Side-chain swaps in a minibinder against a Rhodanobacter attachment protein

The target is the protein required for attachment to host cells, from Rhodanobacter.

Target sequence: MKKIPTGAWVVVADGSGARLLRNVGKGLNVSLEQMKLVEPKDLASEGPAGRQPPERSTAETDAATFAKQLARRLNAAALKNEFSHLVLAADPQALGQMRPLLHEETARRMVEELNKSLFRAPLEEIERALKASW

Starting binder sequence: SLEERIDAAIDRFLDRLEASGEDVSVREVERLFWEYAREQLPEASDDQIGDAALRMLKLFQRRQAEAAQ

Predicted starting complex, target first:
């Protein structure tokens, strides 16, 4: 039986976006609080913003690009110790794009990986899905 | 079109929520929207309502930030 620690980050994603959630439940209770709704535009590389030239604009972030950018964001957060535990729930294509890019520190913090598309589900359904995996 | 009706439903929901003056959490707003959308858009799929709910939540939080200024 896997326990989701209080404070764990729960990321539910597909190629069109991600919900960054945090478990605020105590003990075995899972209660999710939304920290951020992540859209492709939030992760598009802006770089030092005014420096990016008008070369061909980055195509609208497609599903593979979004998944890769999300993985890099999670890696950066892990390296800064912004979370100690991670649950990642994503559809198969998103997971396939992310898994090779996950830093050791991100992977080490992963409590659970769910091959499920929960991005459009309400928080209560996401909580039930996490509890049902016990 | 269904898309236009979804957009209109989001706006109506947020207008009614704002007019009610109730202080509700993001979780409660999401739940209320799902109930509202089921009633107002019986032809919409769960995925369509889910997408609408995410767009609604983004607009809700933006309106809240603007009202706090």
């Amino acid at each position: 039986m896997k326990k989701i620690p209080t404070g764990a980050w729960v990321v539910v994603a597909d190629g069109s976006g991600a919900r960054l959630l945090r478990n605020v439940g105590k003990g075995l209770n899972v209660s999710l609080e939304q920290m951020k709704l992540v859209e492709p535009k939030d992760l598009a590389s802006e770089g030092p913003a005014g420096r990016q030239p008008p070369e061909r604009s980055t195509a609208e972030t497609d599903a593979a690009t979004f998944a890769k950018q999300l993985a890099r964001r999670l890696n950066a957060a892990a390296l800064k110790n912004e979370f100690s535990h991670l649950v990642l729930a994503a559809d198969p294509q998103a997971l396939g794009q992310m898994r090779p890019l996950l830093h050791e520190e991100t992977a080490r913090r992963m409590v659970e990986e769910l091959n499920k598309s929960l991005f459009r589900a309400p928080l209560e359904e996401i909580e039930r899905a996490l509890k049902a995996s016990w | 079109s269904l898309e236009e009706r979804i957009d209109a439903a989001i706006d109506r929901f947020l207008d009614r929520l704002e007019a009610s003056g109730e202080d509700v959490s993001v979780r409660e707003v999401e739940r209320l929207f799902w109930e509202y959308a089921r009633e107002q858009l019986p032809e919409a799929s769960d995925d369509q309502i889910g997408d609408a709910a995410l767009r609604m939540l983004k607009l809700f939080q933006r309106r809240q930030a603007e009202a706090a200024q």

All structures are computed, and each outcome comes from comparing predicted interfaces, not from measurement.

Trial 1. Trp34→Leu in binder helix 2, with Gln61→Arg in helix 3, scores below the starting design, which remains the running best. Trp34 originally rests against target Pro122, while Gln61 only grazes target Gln34. The variant cannot be placed reliably. Losing a broad aromatic face against proline is a plausible cause, but the swaps are not separated.

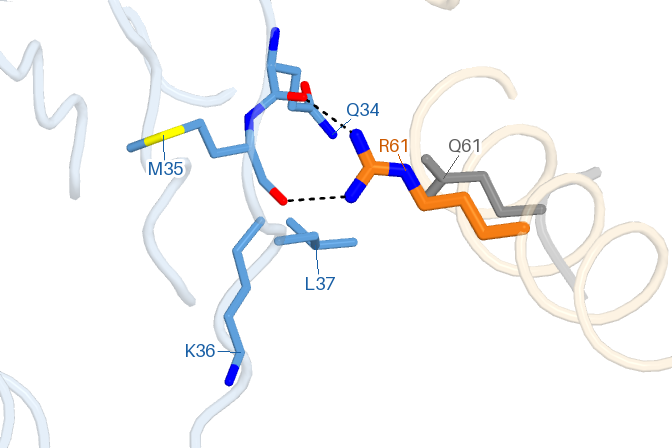
Gln61→Arg near target Gln34, Met35, Lys36 and Leu37, with the old side chain gray, the new one orange and target residues blue. Here and below, any dashes link polar atoms that lie close in one sampled model; the text follows the consensus of the predictions, so the two can differ.

Trial 2. Combining Arg27→Tyr in helix 2 with Asp47→Glu in helix 3 gives a score below the running best. Arg27 forms a salt bridge with target Glu127, lies against target Leu123 and hydrogen-bonds to the backbone of target Leu32; Asp47 leans on target Arg120. The new binding mode is uncertain. Tyrosine cannot supply the salt bridge, which may matter more than lengthening the acid.

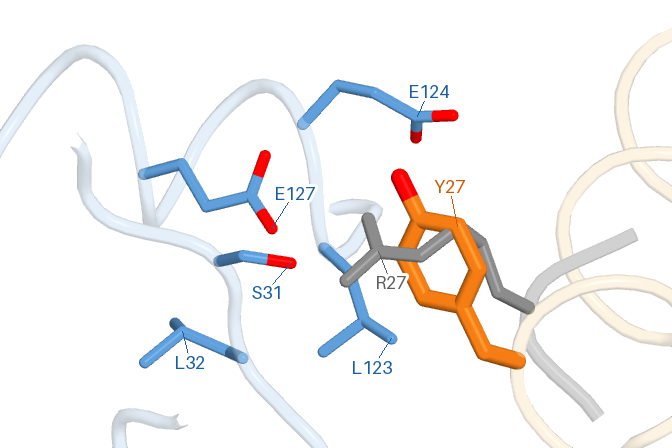
Arg27→Tyr with target Ser31, Leu32, Leu123, Glu124 and Glu127.

Trial 3. Arg27→Ser alone also scores below the running best, and yields no dependable model of the complex. Serine has neither the charge to pair with target Glu127 nor the length to cover target Leu123, suggesting that this position needs one or both.

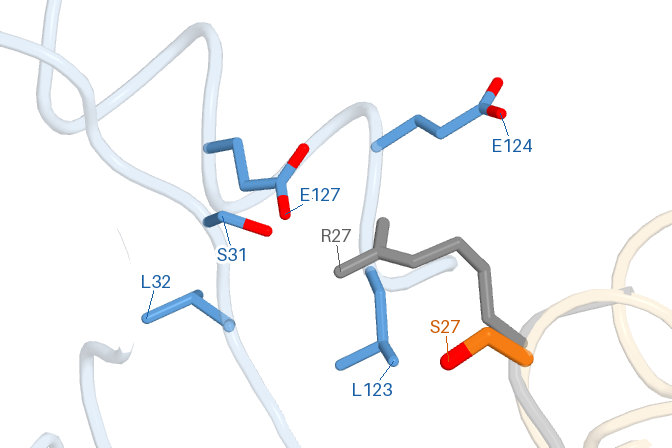
Arg27→Ser overlaid on the earlier pose, near target Leu32, Leu123 and Glu127.

Trial 4. With Gly50→Phe and Leu54→Thr, both in helix 3, the score falls below the running best. Gly50 just brushes target Arg120, and Leu54 nestles among target Arg19, Leu37, Phe119 and Arg120. The variant's position is unresolved. Phenylalanine might crowd the interface, or the smaller, polar threonine might fill the nonpolar patch poorly.

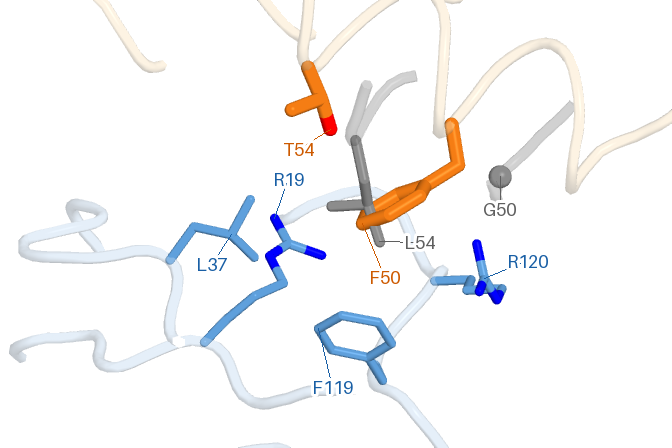
Gly50→Phe and Leu54→Thr with target Arg19, Leu37, Phe119 and Arg120.

Trial 5. The helix 2 pair Glu30→Phe and Trp34→Leu scores below the running best. Glu30 pairs with target Arg19, touches target Pro122 and hydrogen-bonds to the backbone of target Leu123. No trustworthy arrangement emerges. Phenylalanine can make neither polar contact, and leucine offers Pro122 less surface than tryptophan, so either swap could be responsible.

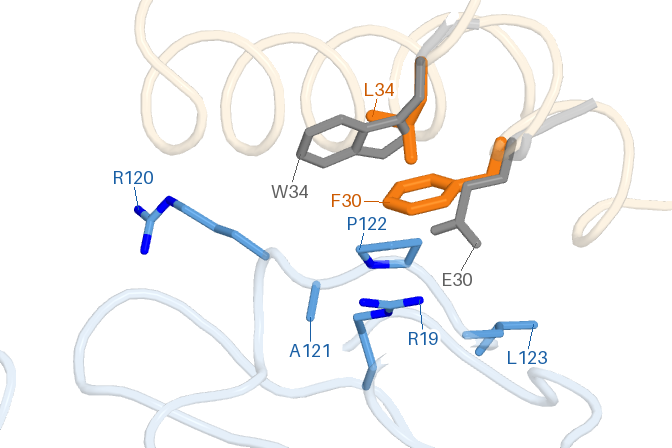
Glu30→Phe and Trp34→Leu with target Arg19, Pro122 and Leu123.

Trial 6. Glu30→Ser together with Lys58→Ile, in helix 3, ends up below the running best. The original residues form salt bridges with target Arg19 and Glu39, respectively, and both replacements are uncharged. Losing two charge pairs could explain why the prediction settles on no convincing placement.

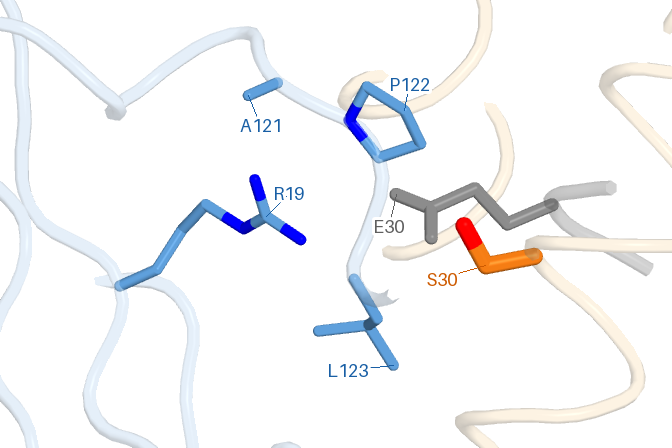
Glu30→Ser with target Arg19, Ala121, Pro122 and Leu123.

Trial 7. Glu30→Asp scores above the starting design and becomes the running best. The shorter acid keeps the hydrogen bond to the backbone of target Leu123 and now sits against that residue, giving up target Arg19 and Pro122. Binder Arg31 gains contact with target Glu124, while binder Arg27 loses its backbone bond to target Leu32. A closer fit at the start of the target's Leu123 helix, where an acid suits exposed backbone NH groups, may outweigh these losses.

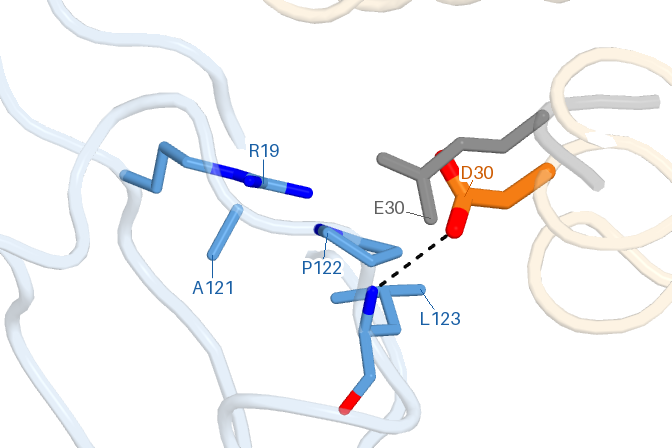
Glu30→Asp with target Arg19, Ala121, Pro122 and Leu123.

Trial 8. Asp51→Glu and Lys58→Ala, both in helix 3, score below the running best. Glu51 retains the salt bridge to target Arg120 but not the close packing of Asp51. Ala58 makes no lasting contact, so the bridge to target Glu39 disappears. Any relief from removing a positive charge beside target Lys41 apparently fails to compensate.

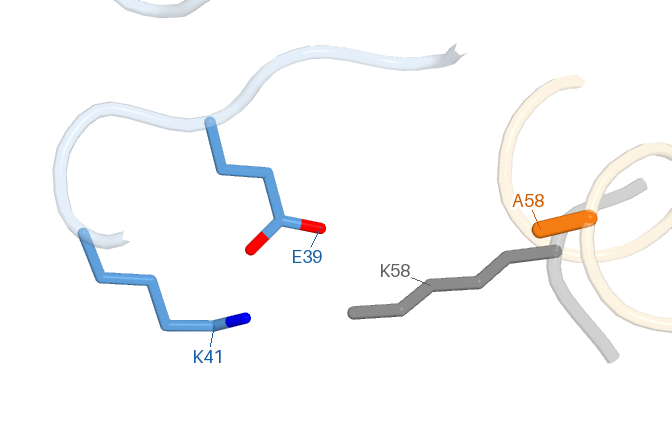
Lys58→Ala with target Glu39 and Lys41.

Trial 9. Pairing Asp51→Glu with Leu54→Val puts the design below the running best. This time Glu51 hardly reaches target Arg120, and the salt bridge is gone. The shorter valine still meets target Arg19 and Leu37 but loses target Phe119. Both losses could contribute.

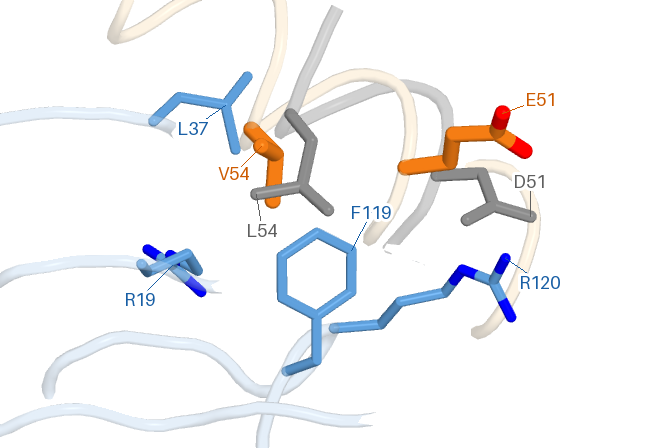
Asp51→Glu and Leu54→Val with target Arg19, Leu37, Phe119 and Arg120.

Trial 10. On its own, Lys58→Met scores below the running best. Methionine lies against target Leu37 and removes the like-charge approach to target Lys41, but forfeits the salt bridge with target Glu39. This single swap suggests that the charge pair is worth more than the nonpolar contact replacing it.

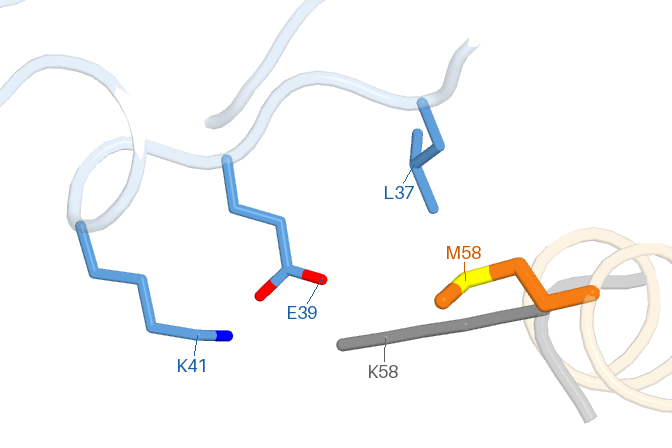
Lys58→Met with target Leu37, Glu39 and Lys41.

Trial 11. The score for Arg27→Gln with Asp47→Lys is below the running best. Gln27 hydrogen-bonds to target Ser31 and the backbone of target Leu32, but abandons target Glu127. Lys47 presses against target Arg120, which Asp47 only skims, bringing two positive side chains together. The lost salt bridge fits the earlier Arg27 results, though the lysine may share the cost.

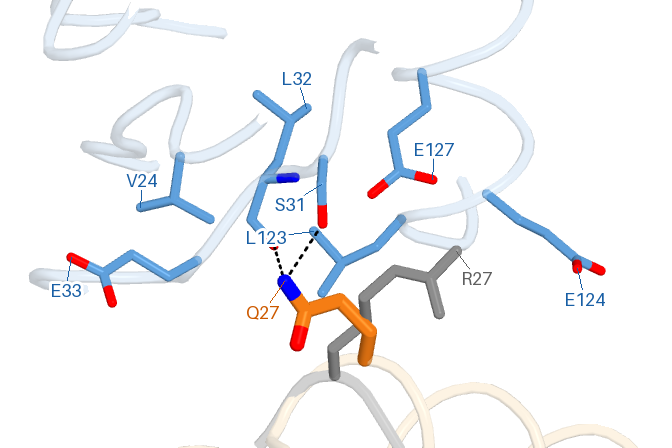
Arg27→Gln with target Ser31, Leu32, Glu33 and Glu127.

Trial 12. Asp47→Ala scores about level with the running best and is not kept. Both side chains make only glancing contact with target Arg120, so this acid appears to contribute little.

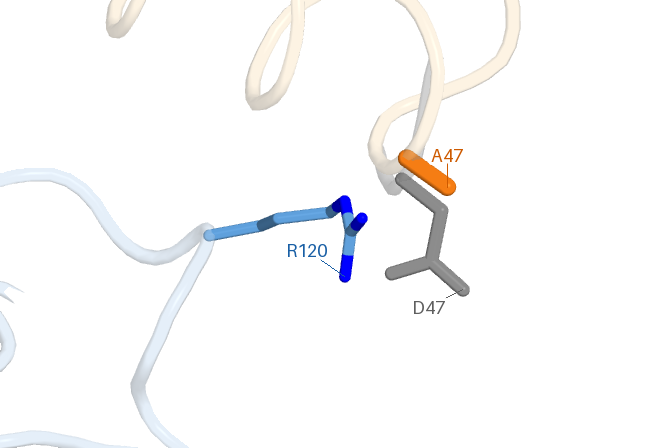
Asp47→Ala beside target Arg120.

Trial 13. Gly50→Asp scores far below the running best. Glycine sits at the edge of target Arg120, where an acid might seem attractive, yet the variant has no credible docked structure. Together with the phenylalanine in trial 4, this suggests too little room for a sizeable side chain.

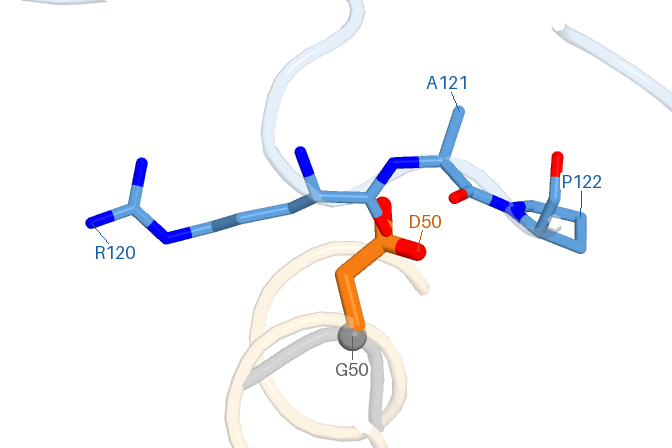
Gly50→Asp overlaid on the earlier pose, near target Arg120, Ala121 and Pro122.

Trial 14. Asp30→Asn with Arg31→Glu, neighbours in helix 2, drops far below the running best. Asp30 holds the backbone of target Leu123, and Arg31 lies against target Glu124; the variant's contacts cannot be assigned with confidence. Neutralizing the aspartate may weaken its hydrogen bond, and Glu31 would bring an acid toward another acid. Their effects are not separated.

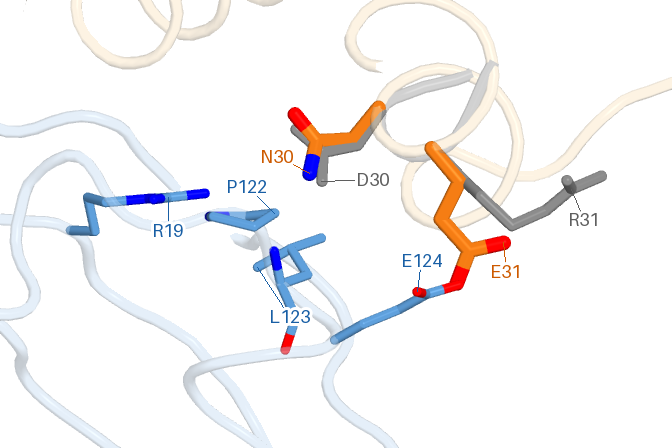
Asp30→Asn and Arg31→Glu overlaid on the earlier pose, near target Arg19, Leu123 and Glu124.

Trial 15. Glu3→Arg in helix 1 and Val26→Ser in helix 2 score above the running best, and both are carried forward. Position 3 has no persistent target contact before or after. Valine scarcely meets target Gln34, whereas the serine hydroxyl hydrogen-bonds to its backbone. Satisfying a polar group on this target strand is the visible gain, although Arg3 may also contribute.

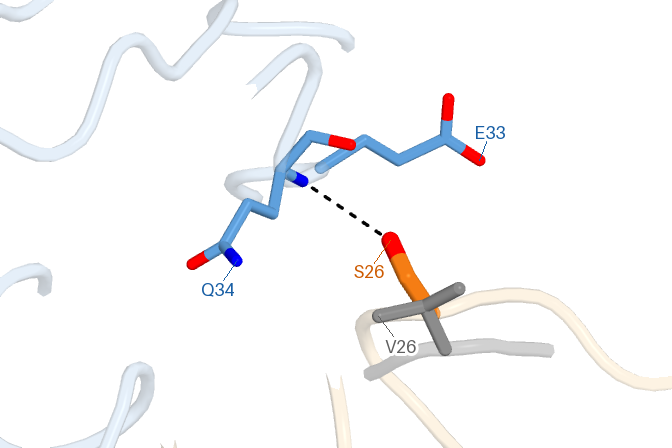
Val26→Ser with target Glu33 and Gln34.

Trial 16. Glu43→Asp, in the loop before helix 3, leaves the score essentially unchanged and is set aside. Neither acid engages the target consistently, and the charge is conserved.

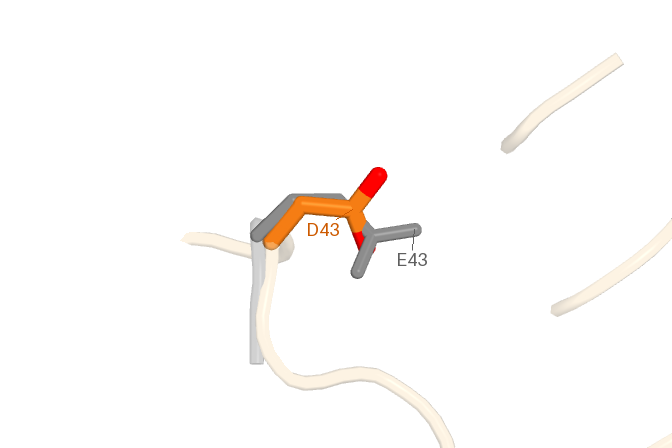
Glu43→Asp, with no target residue near enough to draw.

Trial 17. Leu32→Arg in binder helix 2 scores above the running best and is adopted. Neither leucine nor arginine makes a steady contact with the target, so the contacts do not explain the improvement.

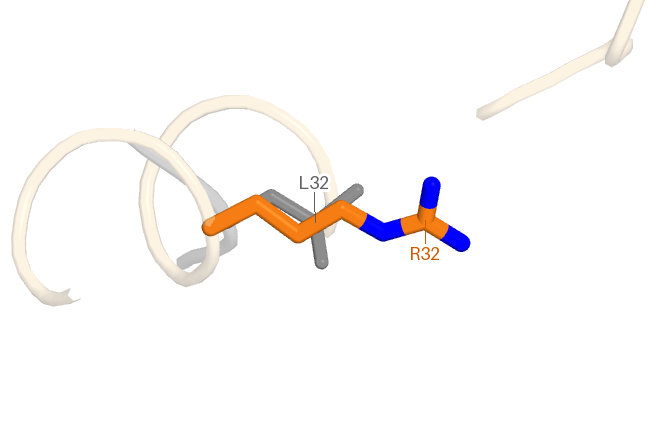
Binder Leu32→Arg, with no target residue close by.

Trial 18. Ala44→His in the loop before helix 3, with Met56→Ala within that helix, lifts the score above the running best, and both swaps stay. Neither position holds a target contact before or after. Elsewhere, binder Arg27 gains a hydrogen bond to target Ser31 and, through its own backbone, another to target Glu33, while binder Asp30 forms a salt bridge with target Arg19. A subtle repositioning of the helices could account for this, but neither swap can be credited alone.

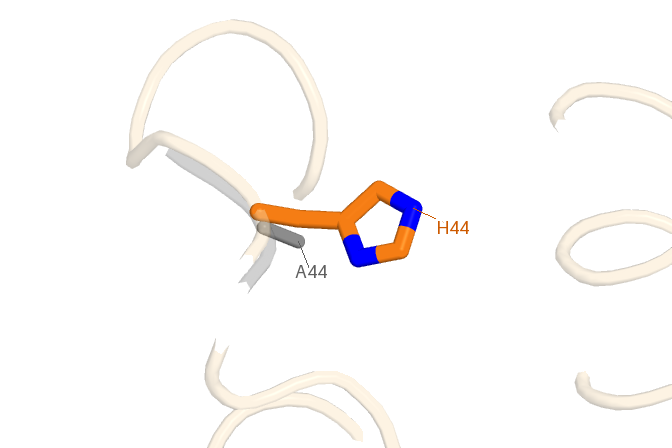
Ala44→His, with no target residue within drawing range.

Trial 19. Leu59→Arg in helix 3 roughly ties with the running best and is not retained. Neither residue has a stable target contact. Binder Leu54 loses its packing against target Arg120, at no evident cost.

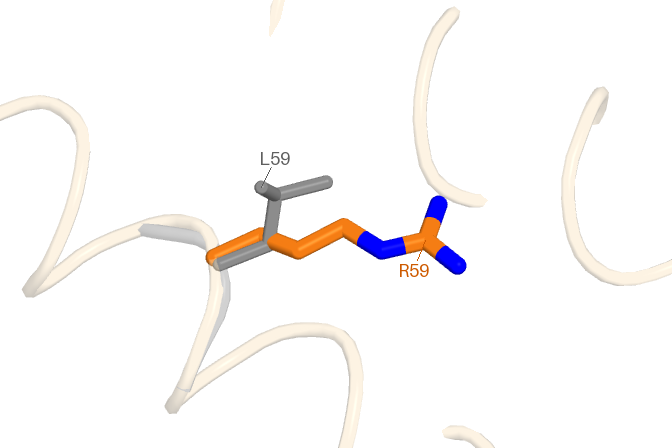
Leu59→Arg, with no target residue nearby.

The overall best design is that of trial 18, carrying Glu3→Arg, Val26→Ser, Glu30→Asp, Leu32→Arg, Ala44→His and Met56→Ala. It scores far above the start, and its interface is predicted with confidence.

Final binder sequence: SLRERIDAAIDRFLDRLEASGEDVSSREVDRRFWEYAREQLPEHSDDQIGDAALRALKLFQRRQAEAAQ

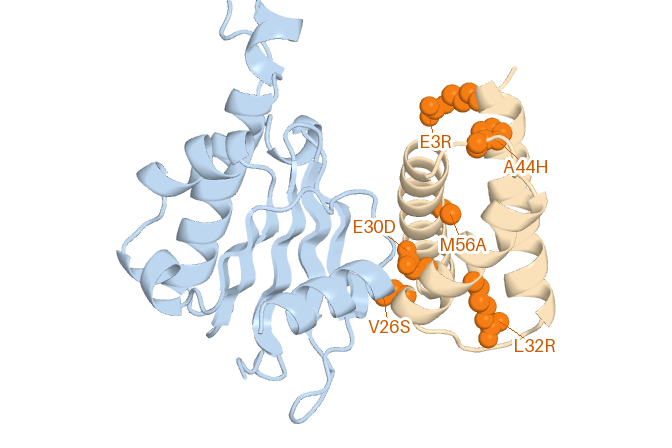
The final complex, with the target pale blue, the binder pale orange and side chains that differ from the start as orange spheres.

The predictions favor a binder that meets this target with two helices and well-placed charges. On helix 2, they favor a small hydroxyl at position 26 for target Glu33 and Gln34, arginine at 27 for target Glu127, and a short acid at 30 for target Arg19 and the Leu123 backbone. Arg31 against target Glu124 and Trp34 against target Pro122 appear worth keeping, though neither is tested alone.

On helix 3, they favor glycine at 50, aspartate at 51 for target Arg120, leucine at 54 for the patch around target Leu37 and Phe119, and lysine at 58 for target Glu39. The evidence for 51 and 54 comes only from paired swaps. Binder Ser25, Leu57 and Gln61 add modelled contacts along the target strand at Glu33 and Gln34.

The predictions disfavor removing the charge at 27, 30 or 58, placing a large or acidic side chain at 50, and probably shrinking 34 or 54. Position 47 tolerates alanine, and positions away from the interface can still change the predicted outcome.